# Mutating a minibinder against a Tox-REase-7 domain-containing protein

Our target is a Tox-REase-7 domain-containing protein from Skermanella stibiiresistens.

Target sequence: MTVSLNKRFGDAFEAAALSAIRSVVKKTRSYSHALRRITYPDARTDTFLAEVKSGAEVTLTPQIAAQLSIAKEEGLLYYLVVNMQTQVAPEVLARISSHAPSGAEGVAKGMVVRFETSSGKFFRY

Starting minibinder: MTKAEQIRELMKKLEKALKDGASSEKFEELIEKLKKVIDKVDPGDGGNSYTYDPKYLPLKPEAWKVIREARRRIRQ

In silico complex, binder last:
Amino acid sequence: MTVSLNKRFGDAFEAAALSAIRSVVKKTRSYSHALRRITYPDARTDTFLAEVKSGAEVTLTPQIAAQLSIAKEEGLLYYLVVNMQTQVAPEVLARISSHAPSGAEGVAKGMVVRFETSSGKFFRY
Amino acid sequence: MTKAEQIRELMKKLEKALKDGASSEKFEELIEKLKKVIDKVDPGDGGNSYTYDPKYLPLKPEAWKVIREARRRIRQ
Repeated sequence: MTVSLNKRFGDAFEAAALSAIRSVVKKTRSYSHALRRITYPDARTDTFLAEVKSGAEVTLTPQIAAQLSIAKEEGLLYYLVVNMQTQVAPEVLARISSHAPSGAEGVAKGMVVRFETSSGKFFRY
Repeated sequence: MTKAEQIRELMKKLEKALKDGASSEKFEELIEKLKKVIDKVDPGDGGNSYTYDPKYLPLKPEAWKVIREARRRIRQ
């Protein structure tokens, strides 16, 4: 029961967050050549990858590492969307915030953002 | 007009300039205008904005993609 409820809450949060940023592309099989790893980002477009996490804590998992690798390889921006209470490990925050798809310009950096379902608003982490 | 709408309009102008083969000077002008508007909604680490316009978040990577292409054309 508790596991099923947590999954439903996570799926609802994901759907709301992706809808709010108008993403229509869902879980697309993606491959990191550098890490030799398949991952399925929650959203993928021609310009960005997004991963939505609603748990209490986000750490640097192989999934997130692969997604950042893919974003670098393919020139995509990376968003990590979390809820208002999620704690993102400092190394994850640093890697995402320093990710720049163009490299040379350095200004289009990845972002961790908070999403509040009740208001539909995104906040600075 | 919202900042997100201003960004979209400047992106359209830059896309047209790319299609039409505009001068490097025109590309630089449009890039600078676009960057100034982006800086108002996305000022980086020193900003005091605590919320993001949801219309801007998907637009950000598209805007930078267009800027990168225009910069590539300037170098040709």

Every structure and binding outcome here comes from computational prediction, not from measurement.

## 1. Pro58→Met

We begin in the binder's third helix with Pro58→Met, where the proline rests against target Ile21. Following this mutation, predicted binding is essentially unaltered, so we keep the starting design.

The methionine still touches Ile21 and also reaches target Phe48. However, several contacts disappear elsewhere, including that of binder Leu57 with Ile21, so gains and losses may cancel.

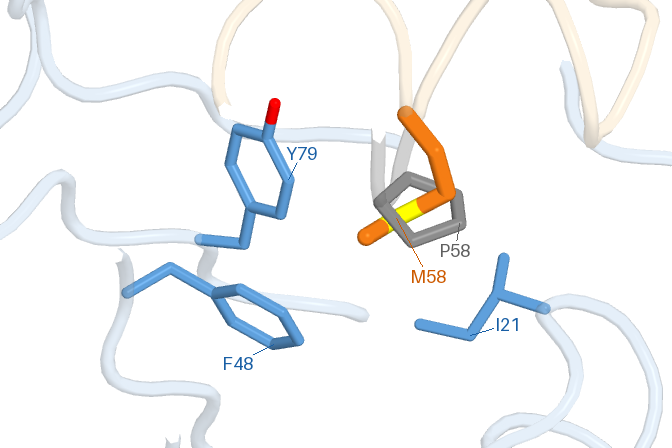
Pro58→Met beside target Ile21, Phe48 and Tyr79, with the old side chain in gray, the new one in orange and target residues in blue. These views use one predicted model apiece and draw its polar contacts as dashes; the discussion ignores those that don't recur across predictions.

## 2. Ser49→Asn and Leu57→Lys

Next come Ser49→Asn and Leu57→Lys together. Binder Ser49, in a loop, only grazes target Arg124. Leu57, in the third helix, packs against target Ile21, Tyr79 and Phe122, and hydrogen-bonds to Tyr79 through its backbone. For the binder carrying this pair, the modelled association is strongly disfavored relative to the best design so far.

No reliable complex emerges. Placing a charged lysine among nonpolar side chains is a plausible cause, though we cannot separate the two mutations.

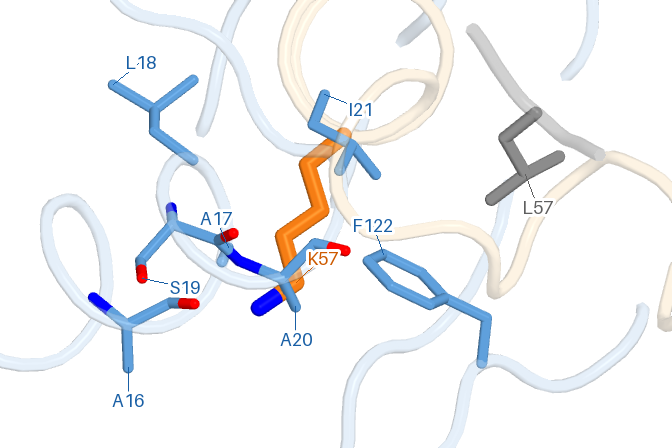
Leu57→Lys near target Ala20, Ile21 and Phe122, with the variant laid onto the earlier design's pose.

## 3. Ser49→Leu and Tyr50→Trp

Now we try Ser49→Leu with Tyr50→Trp in the binder's loop. The serine scarcely meets target Arg124, while the tyrosine forms a backbone-to-backbone hydrogen bond with it. If I had to sum up this prediction in a word, it'd be worse.

Again the binder has no trustworthy placement. Larger, hydrophobic side chains might disturb how the loop lies along the target's strand, but either mutation could be responsible.

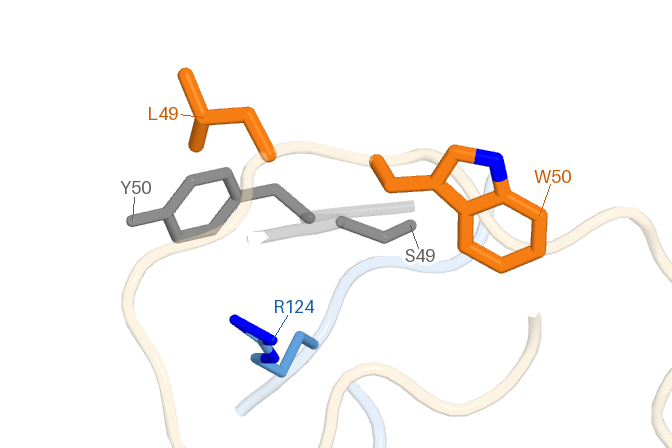
Ser49→Leu and Tyr50→Trp near target Arg124.

## 4. Pro61→Ala

Back in the third helix, we consider Pro61→Ala. The binder's proline sits on target Phe48 and Leu77, both strand residues. With alanine here, we have a likely better binder than the best design so far, according to the prediction, and we carry it forward.

Ala61 keeps those contacts and adds target Thr47. Binder Pro54 picks up target Ala20, although Leu57 loses target Phe122 and Lys60 loses target Met111. Alanine is small and favors helices, so it may let this helix settle more comfortably against the target.

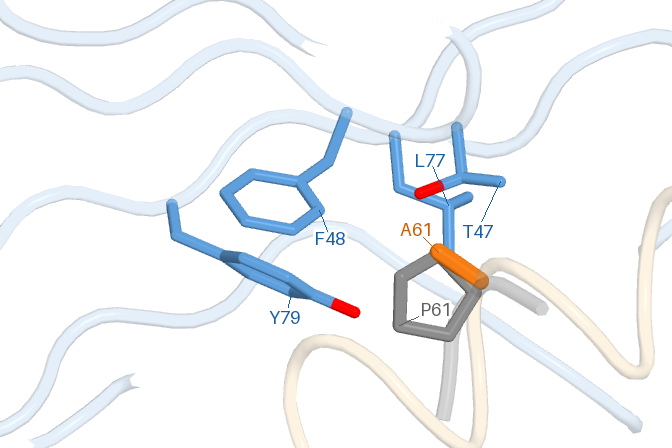
Pro61→Ala with target Thr47, Phe48, Leu77 and Tyr79.

## 5. Pro54→Tyr

Pro54→Tyr changes a binder residue early in the third helix that touches target Ala20 and Phe122. Following this mutation, computed binding is greatly reduced.

The tyrosine touches the same residues, but binder Tyr52 loses its packing against target Val113 and Phe123. My inference is that the larger ring nudges the neighboring loop out of place without gaining anything in return.

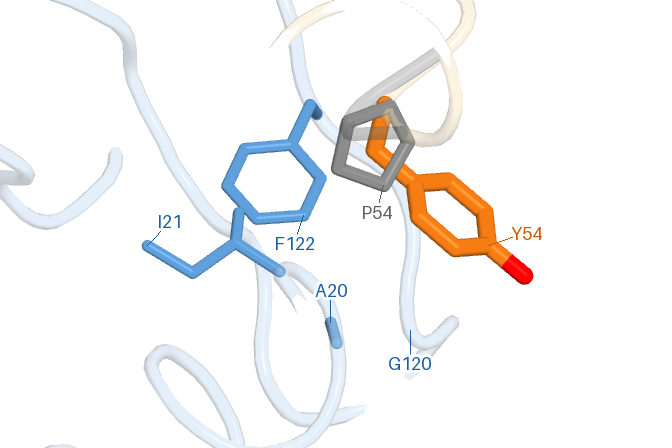
Pro54→Tyr with target Ala20, Ile21, Gly120 and Phe122.

## 6. Asn48→Trp and Pro58→Ala

Here we combine Asn48→Trp with Pro58→Ala. Binder Asn48 is a loop residue with no consistent target contact, and Pro58 now only brushes target Ile21 and Phe48. For the binder carrying both, the predicted association is far less favorable than for the best design so far.

There is no dependable pose to inspect, and the old contacts explain little. Methionine was tolerated at position 58 earlier, but that does not tell us whether the fault lies with the smaller alanine or with the tryptophan.

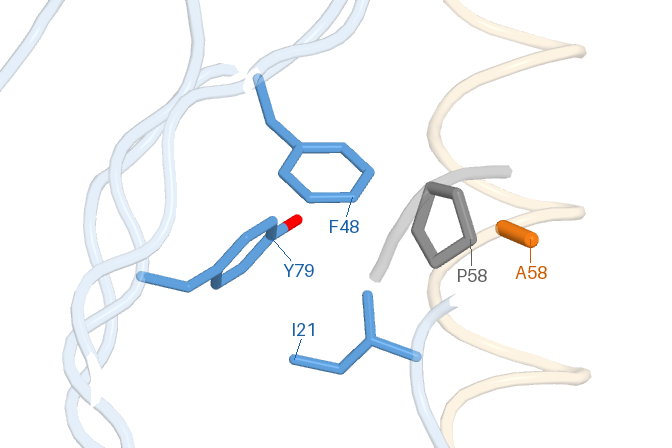
Pro58→Ala near target Ile21, Phe48 and Tyr79.

## 7. Asp42→Glu

In the binder's second helix, Asp42→Glu keeps the negative charge and lengthens the side chain. The aspartate makes only glancing contact with target Arg124. In a word, the computed result is worse.

The glutamate grazes target Met111 instead, and binder Leu57 regains target Phe122. These small shifts do not account for the decline.

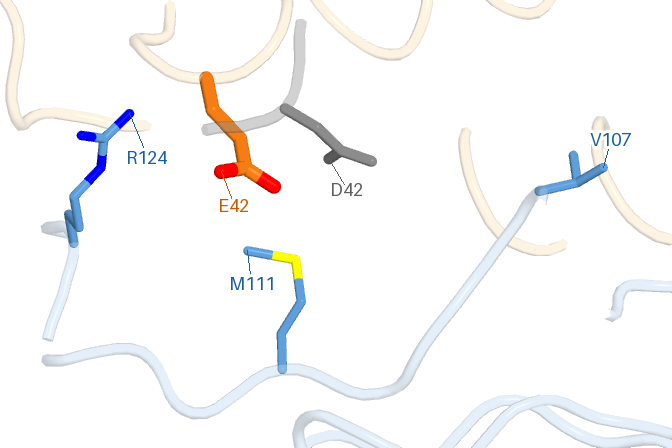
Asp42→Glu near target Val107, Met111 and Arg124.

## 8. Tyr52→Phe and Trp64→Asn

Now take Tyr52→Phe together with Trp64→Asn. Binder Tyr52, in the loop, packs against target Met111, Val113, Phe122, Phe123 and Arg124, and pairs its backbone with that of Phe122. Trp64, in the third helix, covers target Leu77, Pro101, Gly103 and Ala104, and hydrogen-bonds to the backbone of Gly75. The prediction for this pair: likely a better binder than the best design so far. Both mutations stay, alongside Ala61.

Phe52 preserves all the tyrosine's contacts, so the hydroxyl looks dispensable. Asn64 keeps only Leu77. Meanwhile, binder Thr51 gains target Lys121, Leu57 gains target Val113, and Arg68 moves its hydrogen bond from the backbone of target Gly75 to that of Ser102. Phenylalanine may suit its largely nonpolar site better, or removing the tryptophan may let the helix reseat. We cannot credit either alone.

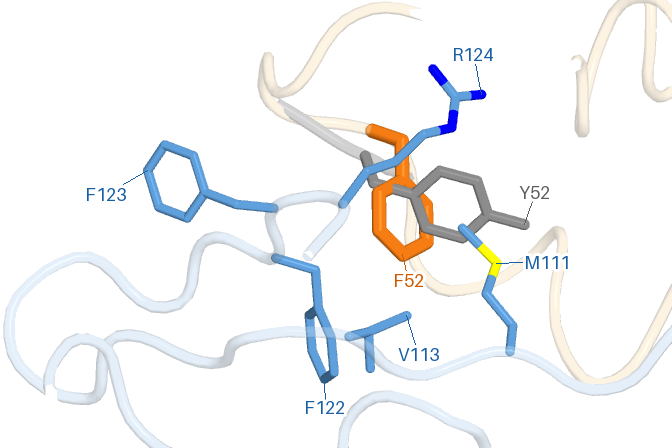
Tyr52→Phe against target Met111, Val113, Phe122, Phe123 and Arg124.

## 9. Pro54→Tyr

We revisit Pro54→Tyr in this updated binder, where the proline still contacts target Ala20 and Phe122. Following the mutation, predicted binding drops sharply.

The tyrosine adds target Ile21, but binder Pro58 loses that same residue, Thr51 loses target Lys121, and Phe52 loses target Val113. Notice that in both backgrounds, tyrosine here costs the aromatic ring at position 52 its Val113 contact. That points to crowding, although losing proline's rigidity could also matter.

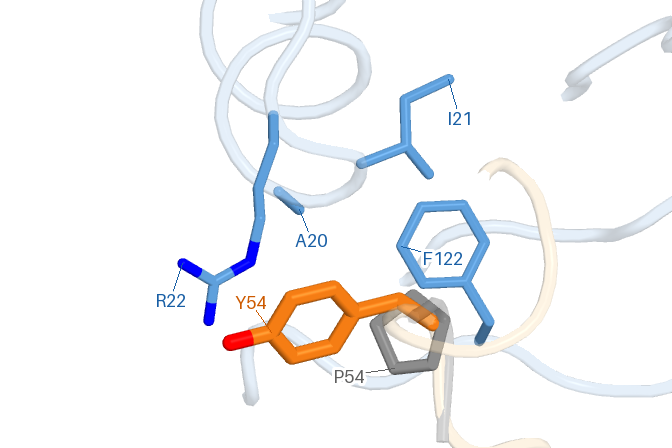
Pro54→Tyr with target Ala20, Ile21, Arg22 and Phe122.

## 10. Tyr50→Gly

Tyr50→Gly removes an entire side chain from the binder's loop, at the residue whose backbone pairs with target Arg124. For the binder carrying glycine, the modelled association is on par with the best design so far, and we retain the tyrosine.

The backbone hydrogen bond survives. This position apparently contributes through its main chain, which glycine supplies just as well.

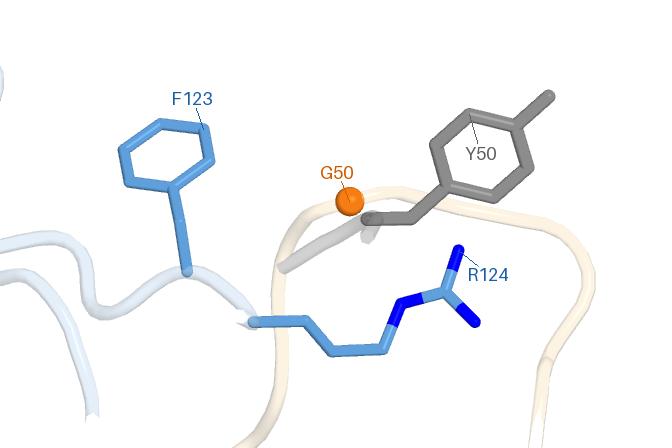
Tyr50→Gly beside target Phe123 and Arg124.

## 11. Lys35→Ile and Glu62→Tyr

Our next pair is Lys35→Ile and Glu62→Tyr. Binder Lys35, in the second helix, leans on target Val107, and Glu62, in the third, just reaches target Thr47. If I had to sum up the predicted effect in a word, it'd be neutral, and neither mutation is kept.

Ile35 maintains the Val107 contact, and Tyr62 packs against Thr47. Binder Tyr50 gains packing with target Arg124, while Asn64 gains target Val107 and a hydrogen bond to the backbone of Ala108. So a design can make more contacts without being predicted to bind better.

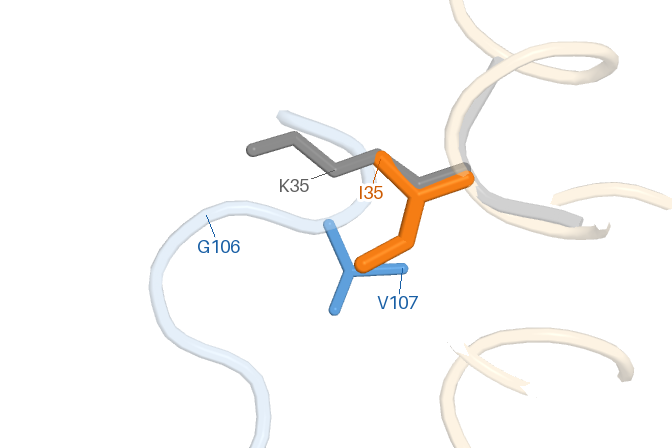
Lys35→Ile next to target Gly106 and Val107.

## 12. Ala61→Val

With Ala61→Val, we return to the binder position that sits against target Thr47, Phe48 and Leu77. Valine here makes for a much poorer predicted binder than the best design so far.

The complex no longer has a convincing arrangement. This site accepts proline and prefers alanine, so space is probably tight. Valine branches right beside the backbone, which could push the helix away from the target.

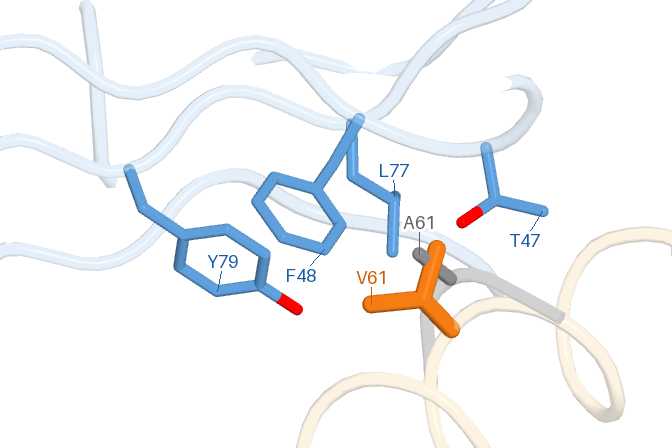
Ala61→Val near target Thr47, Phe48, Leu77 and Tyr79.

## 13. Phe52→Met

Phe52→Met exchanges a ring in the binder's loop for a flexible hydrophobic chain. The phenylalanine contacts target Met111, Val113 and Phe122 through Arg124, with a backbone hydrogen bond to Phe122. Following this mutation, computed binding is much weaker.

The methionine lies in a different place, against target Tyr79, Ser98, Gly110 and Met111, and the backbone bond is gone. Binder Thr51 also loses target Lys121, though Leu57 regains Phe122. Since tyrosine and phenylalanine both hold the original site, a flat aromatic ring seems to be what anchors this loop.

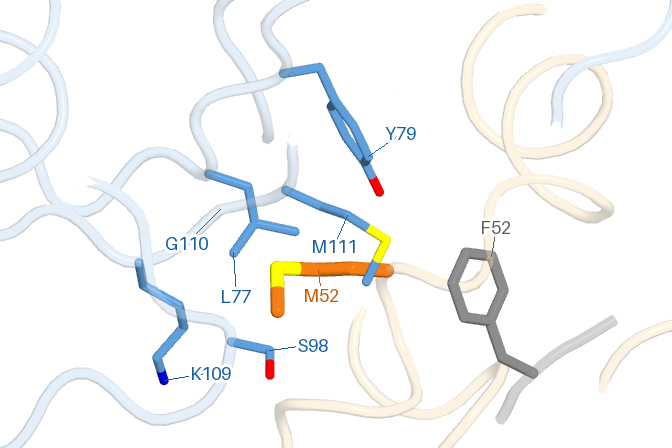
Phe52→Met near target Tyr79, Ser98, Gly110 and Met111, with the old binder laid onto the new pose.

## 14. Arg71→Lys

Late in the binder's third helix, Arg71→Lys preserves the positive charge. The arginine hydrogen-bonds to the backbone of target Glu105. For the binder carrying lysine, the predicted association is about as favorable as for the best design so far, so arginine stays.

Lys71 merely skims target Gly103, Glu105 and Val107, while binder Thr51 loses target Lys121 and Arg68 loses Gly103. The arginine's hydrogen bond probably adds little, as often happens where water can compete.

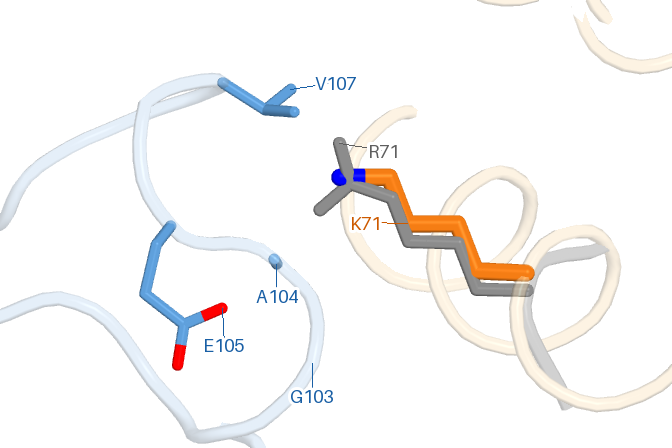
Arg71→Lys near target Gly103, Ala104, Glu105 and Val107.

## 15. Arg8→Phe and Leu57→Trp

Now we pair Arg8→Phe with Leu57→Trp. Binder Arg8, in the first helix, lies close to the similarly charged target Arg22. Leu57 packs against target Ile21, Tyr79 and Val113, with its backbone bonded to Tyr79. My summary of this prediction would be: much worse.

No credible pose is found. Tryptophan may be too large for the leucine's site, outweighing any relief of charge repulsion. Still, both mutations at position 57 have come with a partner, so the case for leucine is circumstantial.

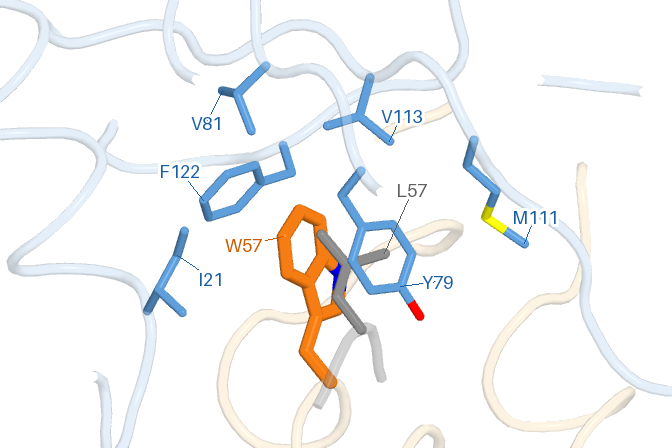
Leu57→Trp among target Ile21, Tyr79, Val81, Met111, Val113 and Phe122.

## 16. Val41→Tyr

Val41→Tyr alters a residue in the binder's second helix that has no persistent contact with the target. With tyrosine here, we have a binder predicted to be far poorer than the best design so far.

Its placement on the target becomes uncertain, and no lost side-chain contact explains why. The large ring might disrupt the binder's own packing or crowd the region near target Arg124.

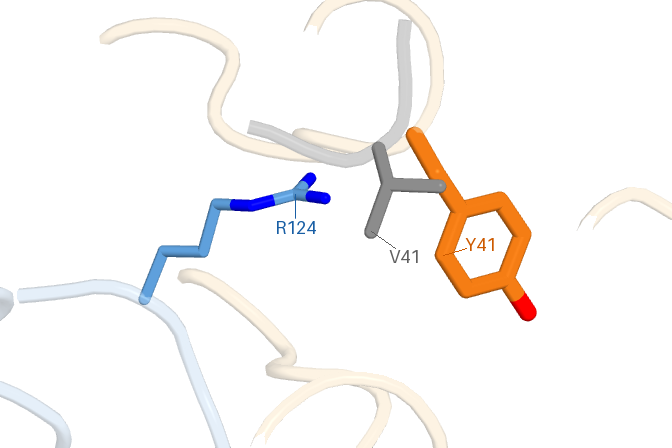
Val41→Tyr near target Arg124, with the variant laid onto the earlier design's pose.

## 17. Pro43→Asn

At the end of the binder's second helix, Pro43→Asn replaces a proline that packs against target Arg124. Following this mutation, predicted binding is enhanced, and we carry it forward.

The asparagine itself hardly touches Arg124. However, binder Thr51 gains a backbone hydrogen bond to that arginine while losing target Lys121, and Asn64 now packs against target Ala108. Releasing the proline's constraint may let the following loop align better with the target's strand.

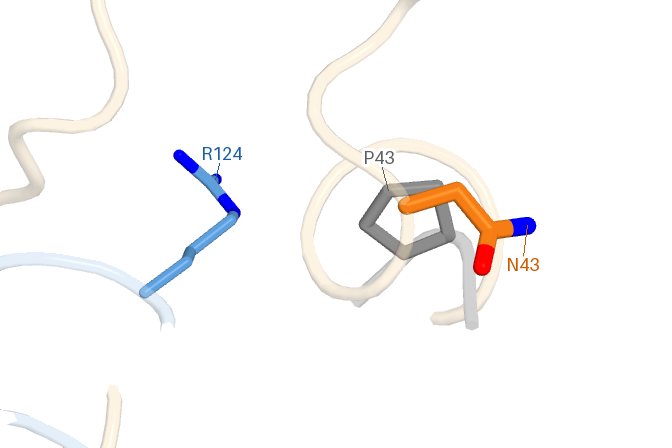
Pro43→Asn beside target Arg124.

## What this target wants from a binder

The best design overall carries Pro43→Asn, Tyr52→Phe, Pro61→Ala and Trp64→Asn. Its modelled interface is confident, and it is predicted to bind far better than the starting design.

Final sequence: MTKAEQIRELMKKLEKALKDGASSEKFEELIEKLKKVIDKVDNGDGGNSYTFDPKYLPLKAEANKVIREARRRIRQ

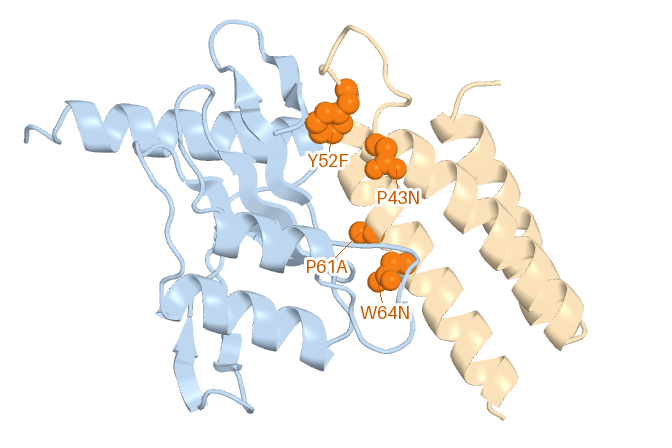
The final complex, with the target in pale blue, the binder in pale orange and side chains that differ from the start as orange spheres.

The predictions favor a binder loop that runs along the target's strand from Phe122 to Arg124, with backbone hydrogen bonds from positions 50 to 52. Position 52 needs an aromatic ring against target Val113 and Phe122, whereas position 50 can do without a side chain. Before the loop, asparagine is preferred to proline at 43.

In the binder's third helix, they favor compact, nonpolar residues: proline at 54 against target Ala20 and Phe122, probably leucine at 57 against Tyr79 and Val113, and alanine at 61 against Thr47, Phe48 and Leu77. Position 64 does not need a large ring, at least alongside Phe52. Binder Lys60, Arg68 and Arg71 hydrogen-bond to the target's loop backbone, though only Arg71 was varied, and lysine serves about equally there.

The predictions argue against tyrosine at binder positions 41 or 54, valine at 61, methionine at 52 and, less strongly, glutamate at 42. Overall, they favor side chains that let the loop and helix sit closely on the target, and they give little reward for added bulk.